# A nanobody against a Bacillaceae transglycosylase

The surface that this nanobody covered on its target, a transglycosylase from Bacillaceae, had two parts. One was helical and mixed charged side chains with nonpolar ones. The other was a largely hydrophobic patch of strands and loops that included the N-terminus.

Target sequence: MKVICDECKKEFEIDLQTEIAKDNIEKNFFVCPNCDKEYIAFCTNQSVRKNQASIRMLYRDLRVAKTKKQNDKIKSKIKELEIVIKNEMDNLKGLIITSTD

Starting nanobody: DVQLVESGGGLVQPGGSLRLSCAASGFTISKYSMGWFRQAPGKEREFIGAISGGNGLIYYAVSEKGRFTISRDNSKNTLYLQMNSLRPEDTAVYYCAAVPWYLGFGLGEDWVYWGQGTLVTVSS

Predicted structure:
Amino acid sequence: MKVICDECKKEFEIDLQTEIAKDNIEKNFFVCPNCDKEYIAFCTNQSVRKNQASIRMLYRDLRVAKTKKQNDKIKSKIKELEIVIKNEMDNLKGLIITSTD
Amino acid sequence: DVQLVESGGGLVQPGGSLRLSCAASGFTISKYSMGWFRQAPGKEREFIGAISGGNGLIYYAVSEKGRFTISRDNSKNTLYLQMNSLRPEDTAVYYCAAVPWYLGFGLGEDWVYWGQGTLVTVSS
Repeated sequence: MKVICDECKKEFEIDLQTEIAKDNIEKNFFVCPNCDKEYIAFCTNQSVRKNQASIRMLYRDLRVAKTKKQNDKIKSKIKELEIVIKNEMDNLKGLIITSTD
Repeated sequence: DVQLVESGGGLVQPGGSLRLSCAASGFTISKYSMGWFRQAPGKEREFIGAISGGNGLIYYAVSEKGRFTISRDNSKNTLYLQMNSLRPEDTAVYYCAAVPWYLGFGLGEDWVYWGQGTLVTVSS
């Protein structure tokens, strides 16, 4: 996978790496090989991963929902989980970015 | 309602070029990871590349070195795939897909929205 580094402007291939950081946070990141800039792609913990699995199941249920009532109920559950997942992922990424690593 | 519609497929000779479009409605593509896939007859669906909704990075499967270029036009809510130096083995149905940024960057994640596909045939 190829990207342009926004620090050094050189093209490089992404080598995605996973590291277990503080509080069992999974940090998924890659590094520009030319200038060593670190890019955090996403951070998860067990709670986020569980909720991601649940919302993926809801999207599958939505595709096969037979009635408008089922459809609306599933959409409502999706909206609720989206808020939870988004907020927690933003917090985890913020915690990792502000730490000295 | 969310909808993805691919277009631009067709018959092209080996060595030729083709540009595919994926028009999105019901969501803003800049807030989603958007990806391109293809499926040849009798084969599993293959990832081509994606643009991340979280940070806007564009990335490709290792096997697609330099022949394909992904871009998007946020004002038209459309994702593009530019394919150059086409070969007979590129013959497939090409799909676009989308996932909210908080569910994946297109690095093997399950995608939640899919288009119907557009057929590309590379033949003499």

All structures and binding changes described here were computed, not observed in experiments. Numbering is sequential along each chain and follows no antibody scheme. Each mutant was made from, and compared with, the incumbent, the best design up to that point. Edits always refer to the binder.

## 1. Y102Q

It would seem that Y102Q left predicted affinity lower. In CDR3, the binder's Tyr102 had rested against target Glu82 and Ile85, with a hydrogen bond to Glu82 and a backbone hydrogen bond to Gln52. Glutamine offered hydrogen bonding without a ring, but this mutant could not be placed reliably on the target.

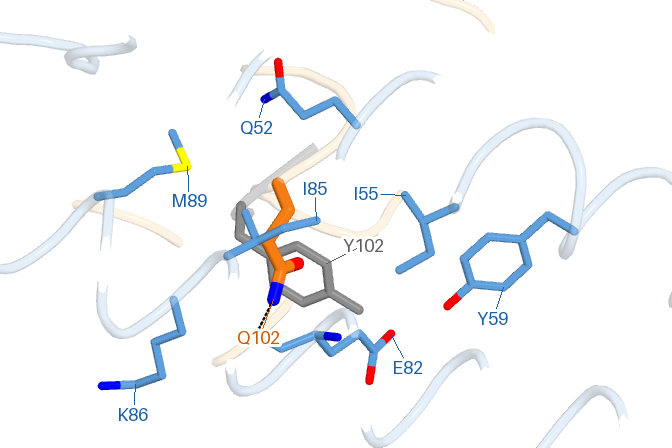
Y102Q near target Gln52, Glu82 and Ile85, with the old side chain gray, the new one orange and target residues blue. These views use one predicted model apiece and draw its polar contacts as dashes; the discussion ignores those that don't recur across predictions.

## 2. Y102H

Y102H probably made a worse binder, according to the prediction. Its binding geometry was also uncertain, although the result suggested that a smaller, more polar ring could not replace tyrosine beside target Glu82 and Ile85.

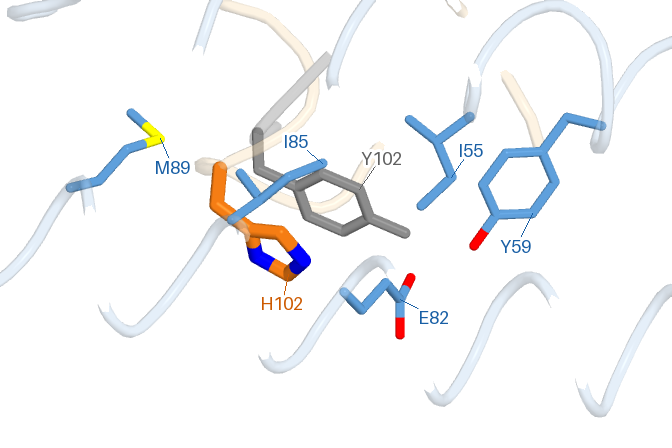
Y102H with target Ile55, Glu82 and Ile85.

## 3. G54R

The likely effect of G54R was much stronger predicted binding, and this mutant became the incumbent. Gly54, in the binder's CDR2, had made no consistent contact. Arginine lay near target Lys93, a like charge, which did not explain the gain. Elsewhere, binder Tyr60 gained packing on target Lys2, and binder Val62 on target Met1 and Glu13, while binder Asp110 stopped packing against target Arg56.

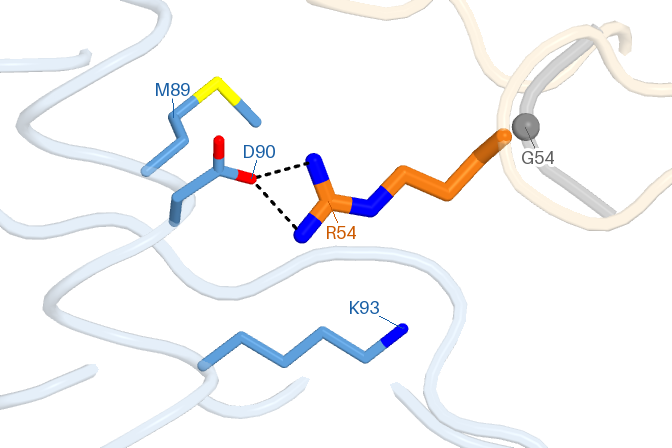
G54R with target Met89, Asp90 and Lys93.

## 4. L103E

L103E appeared to leave computed affinity far lower. The binder's Leu103 had nestled among target Gln52, Ile55, Arg56 and Tyr59, with a backbone hydrogen bond to Arg56. No dependable complex emerged for glutamate, perhaps because burying its charge was costly even beside an arginine.

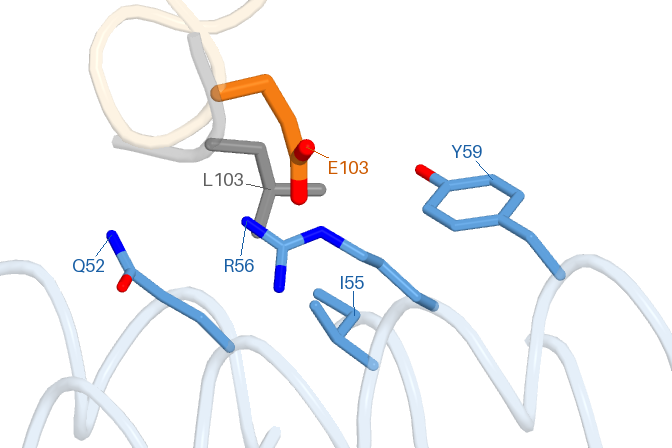
L103E with target Gln52, Ile55, Arg56 and Tyr59.

## 5. P100M+Y102V+L103M

The prediction for P100M+Y102V+L103M was a much worse binder. Binder Pro100 had only grazed target Tyr59, whereas methionine lay against both it and Glu82. Binder Val102 lost tyrosine's hydrogen bond to target Glu82 and its contact with Ile55. Binder Met103 lacked leucine's contact with target Gln52, and binder Asp110 lost its backbone hydrogen bond to target Arg56. No single edit could be blamed.

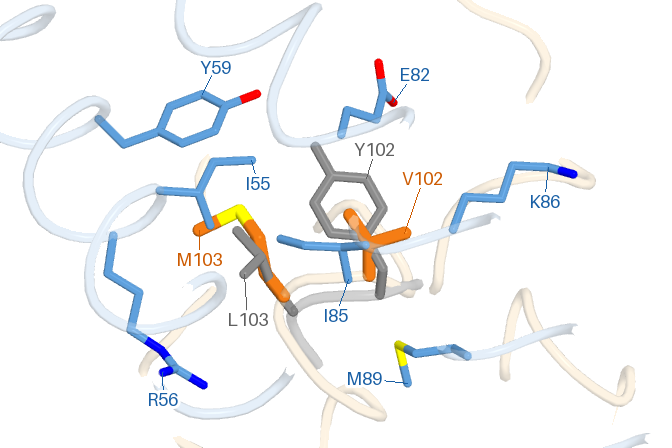
Y102V+L103M with target Ile55, Arg56, Glu82 and Ile85.

## 6. L57T+Y59G+D110N

The expected effect of L57T+Y59G+D110N was far weaker binding. Binder Leu57 had covered target Val3, Phe30 and Tyr39, the binder's own Tyr59 had touched target Met1 and Ile14, and binder Asp110 had bonded to target Arg56. Stripping nonpolar surface from CDR2 may have hurt, but the edits came together and gave no trustworthy structure.

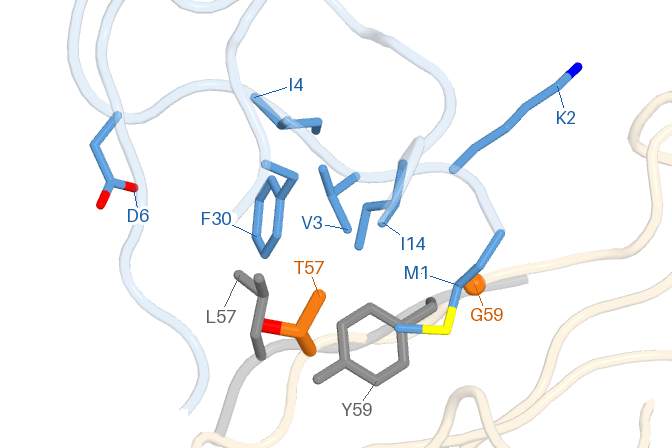
L57T+Y59G with target Met1, Val3, Ile14 and Phe30.

## 7. L57F

It would seem that L57F lowered modelled affinity. Phenylalanine kept only Tyr39 of leucine's three target partners. Binder Leu107 gained target Ile14, but framework contacts with target Lys2 and Glu13 disappeared. The rigid ring presumably fitted the strands less well than branched leucine.

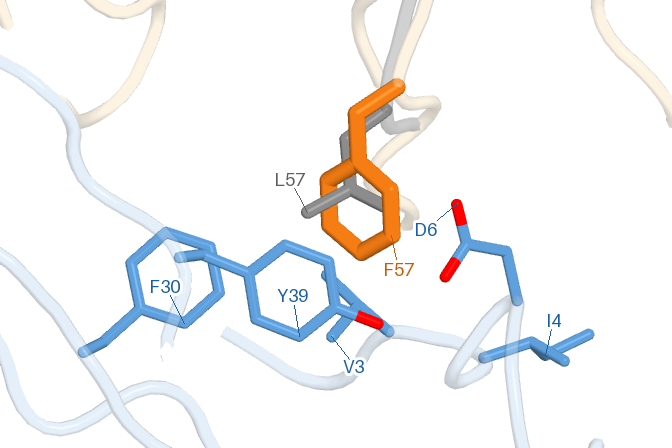
L57F with target Val3, Phe30 and Tyr39.

## 8. V112I

V112I probably made a better binder, by prediction, and was carried forward. Both valine and isoleucine at this CDR3 position leaned on target Tyr59. With no new partner involved, the extra carbon may simply have covered that ring more fully.

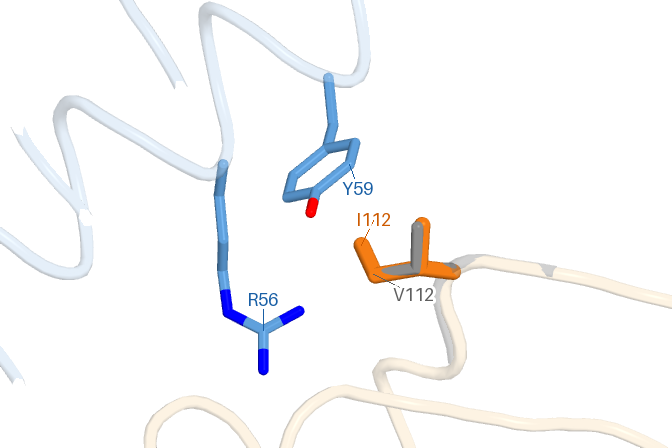
V112I with target Arg56 and Tyr59.

## 9. Y102M

The likely effect of Y102M was weaker computed binding. Methionine preserved the backbone hydrogen bond to target Gln52 and the packing against Glu82 and Ile85. It lost target Ile55, Lys86 and the hydrogen bond to Glu82, suggesting that this site rewarded a broad ring tipped with a hydroxyl.

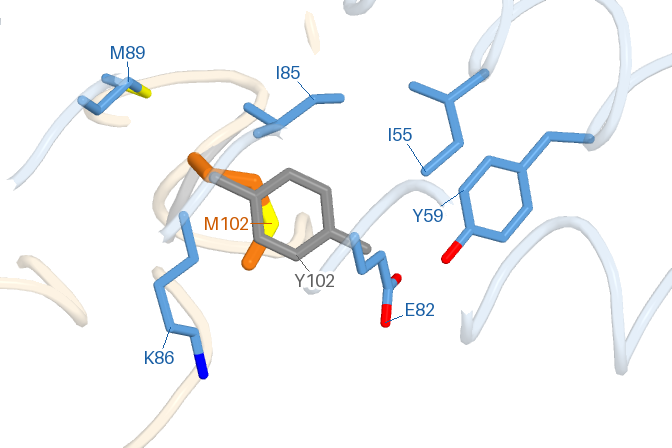
Y102M with target Ile55, Glu82, Ile85 and Lys86.

## 10. W101S+L107A+D110S

W101S+L107A+D110S seemed to leave predicted affinity much lower. Binder Trp101 had lain against target Lys86 and Met89, binder Leu107 against target Met1 and Leu16, and binder Asp110 had made its backbone bond to target Arg56. Shrinking all three plausibly removed too much packing, but the new arrangement was uncertain and their separate costs were unknown.

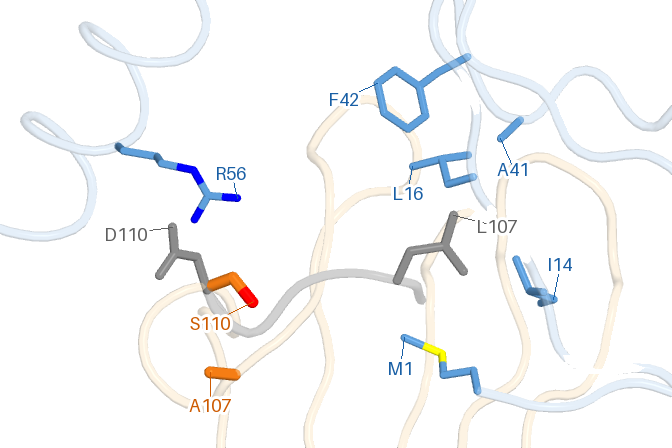
L107A+D110S, overlaid on the earlier design's pose, with target Met1, Leu16 and Arg56.

## 11. I112A

For I112A, the prediction was a far worse binder, with no reliable placement. Alanine was probably too short to cover target Tyr59 as isoleucine had. That reading fitted the whole series here: isoleucine ahead of valine, and alanine well behind isoleucine.

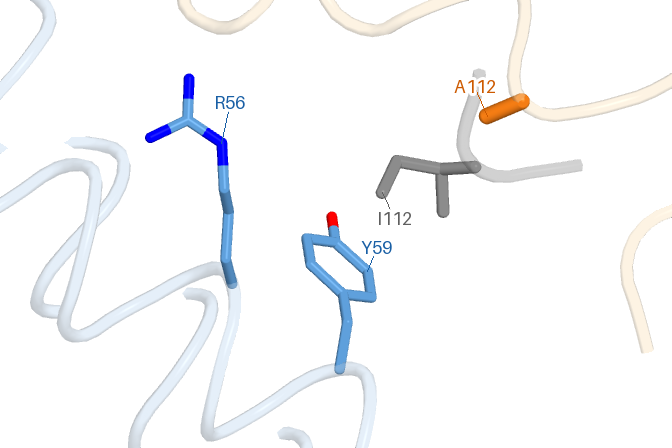
I112A with target Arg56 and Tyr59.

## 12. R54L+G104P+L107G

The expected effect of R54L+G104P+L107G was stronger binding, and all three edits entered the incumbent. Binder Arg54, which by now had a salt bridge to target Asp90 while still near Lys93, gave way to a leucine against target Phe42. Binder Gly104 had only brushed target Arg56, whereas proline made a backbone hydrogen bond to it and also met Phe42. Binder Gly107 gave up leucine's contacts with target Met1 and Leu16.

The neighbors adjusted too. Binder Phe105 traded target Phe42 for Met1, binder Tyr59 gained target Phe30, and binder Tyr102 gained target Met89. Binder Leu103 lost its bond to target Arg56 and its contact with target Tyr59. Nonpolar packing around target Phe42 may have helped, but no edit was isolated.

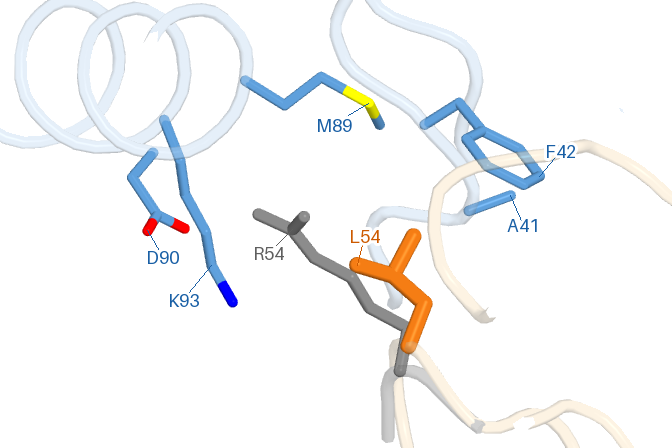
R54L with target Phe42, Asp90 and Lys93.

## 13. L103Q

It would seem that L103Q left modelled affinity far lower. Leucine had still been touching target Gln52, Ile55 and Arg56, and glutamine yielded no convincing complex. Since this neutral side chain fared badly, as glutamate had, polarity was a likelier problem than charge alone.

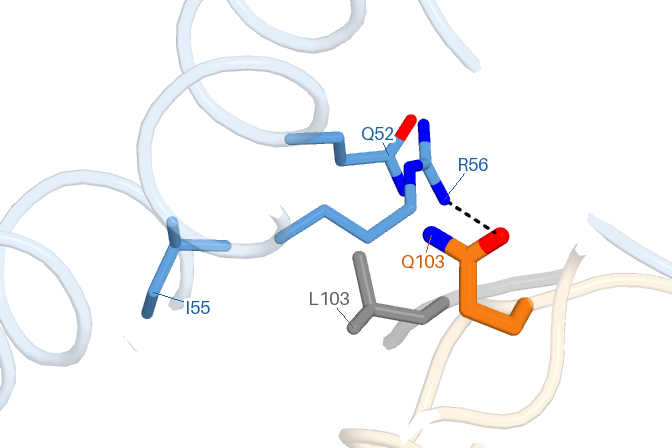
L103Q with target Gln52, Ile55 and Arg56.

## 14. L54V

L54V was probably a neutral change in predicted binding, so the incumbent kept leucine. Both side chains reached target Phe42, which apparently accepted either size of aliphatic partner.

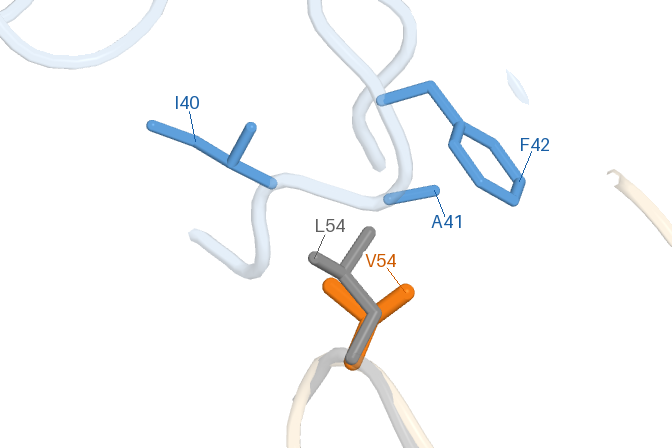
L54V with target Ile40, Ala41 and Phe42.

## 15. P104W

The likely effect of P104W was weaker computed binding. Tryptophan touched target Met1 and gave up proline's contacts with target Phe42 and Arg56. The neighboring adjustments seen in mutant 12 were reversed, suggesting that proline had helped to set the shape of CDR3.

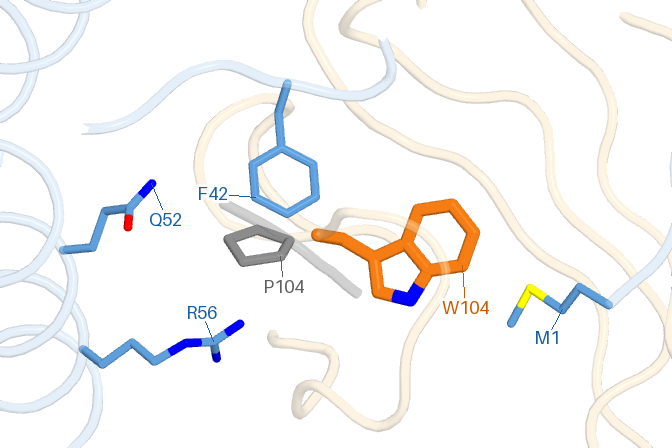
P104W with target Met1, Phe42 and Arg56.

## 16. L103F

L103F appeared to leave predicted affinity much lower, and the mutant's position on the target was unresolved. Hydrophobicity alone seemed insufficient, as the space among target Gln52, Ile55 and Arg56 may have suited leucine's shape but not a ring.

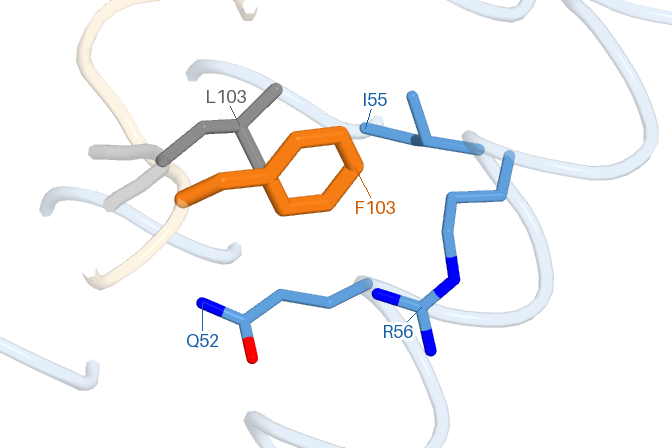
L103F with target Gln52, Ile55 and Arg56.

## 17. P104M

P104M was predicted to make a far worse binder. No credible structure showed what became of proline's contacts with target Phe42 and Arg56. Like tryptophan, methionine added bulk and removed a backbone constraint, either of which could have mattered.

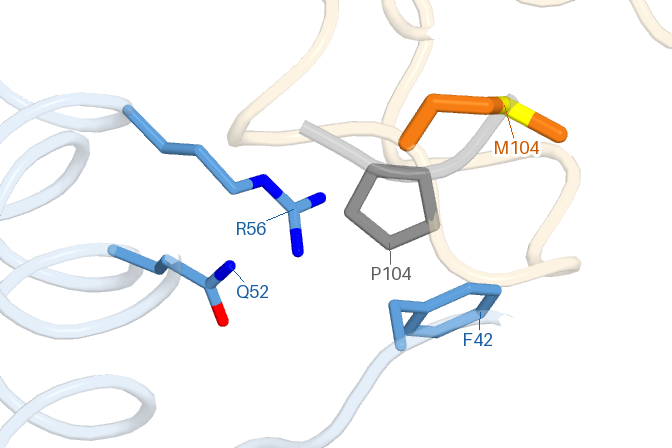
P104M with target Phe42, Gln52 and Arg56.

## What this target wanted from a binder

The best design overall was mutant 12, which differed from the start by G54L+G104P+L107G+V112I. It was predicted to bind far better than the start, and its interface was modelled with confidence.

Final nanobody: DVQLVESGGGLVQPGGSLRLSCAASGFTISKYSMGWFRQAPGKEREFIGAISGLNGLIYYAVSEKGRFTISRDNSKNTLYLQMNSLRPEDTAVYYCAAVPWYLPFGGGEDWIYWGQGTLVTVSS

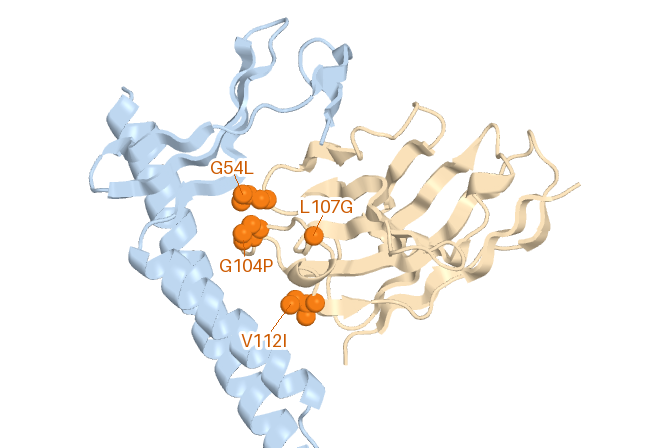
The whole final complex, with the target pale blue, the binder pale orange and side chains that differ from the start as orange spheres.

On the helices, the predictions favored closely fitted CDR3 side chains: tyrosine at 102 to pack broadly and bond to target Glu82, leucine at 103 beside target Ile55, and isoleucine at 112 over target Tyr59. Binder Trp101 covered target Lys86 and Met89, although it was never edited alone.

Toward the strands, they favored leucine or valine at binder position 54 and proline at 104, both against target Phe42, and leucine at 57 against target Phe30 and Tyr39. The binder's Tyr59, Phe105 and nearby framework covered the target's N-terminus.

The predictions argued against replacing binder Tyr102, putting polar or aromatic side chains at 103, bulky ones at 104 or phenylalanine at 57, and trimming 112 to alanine.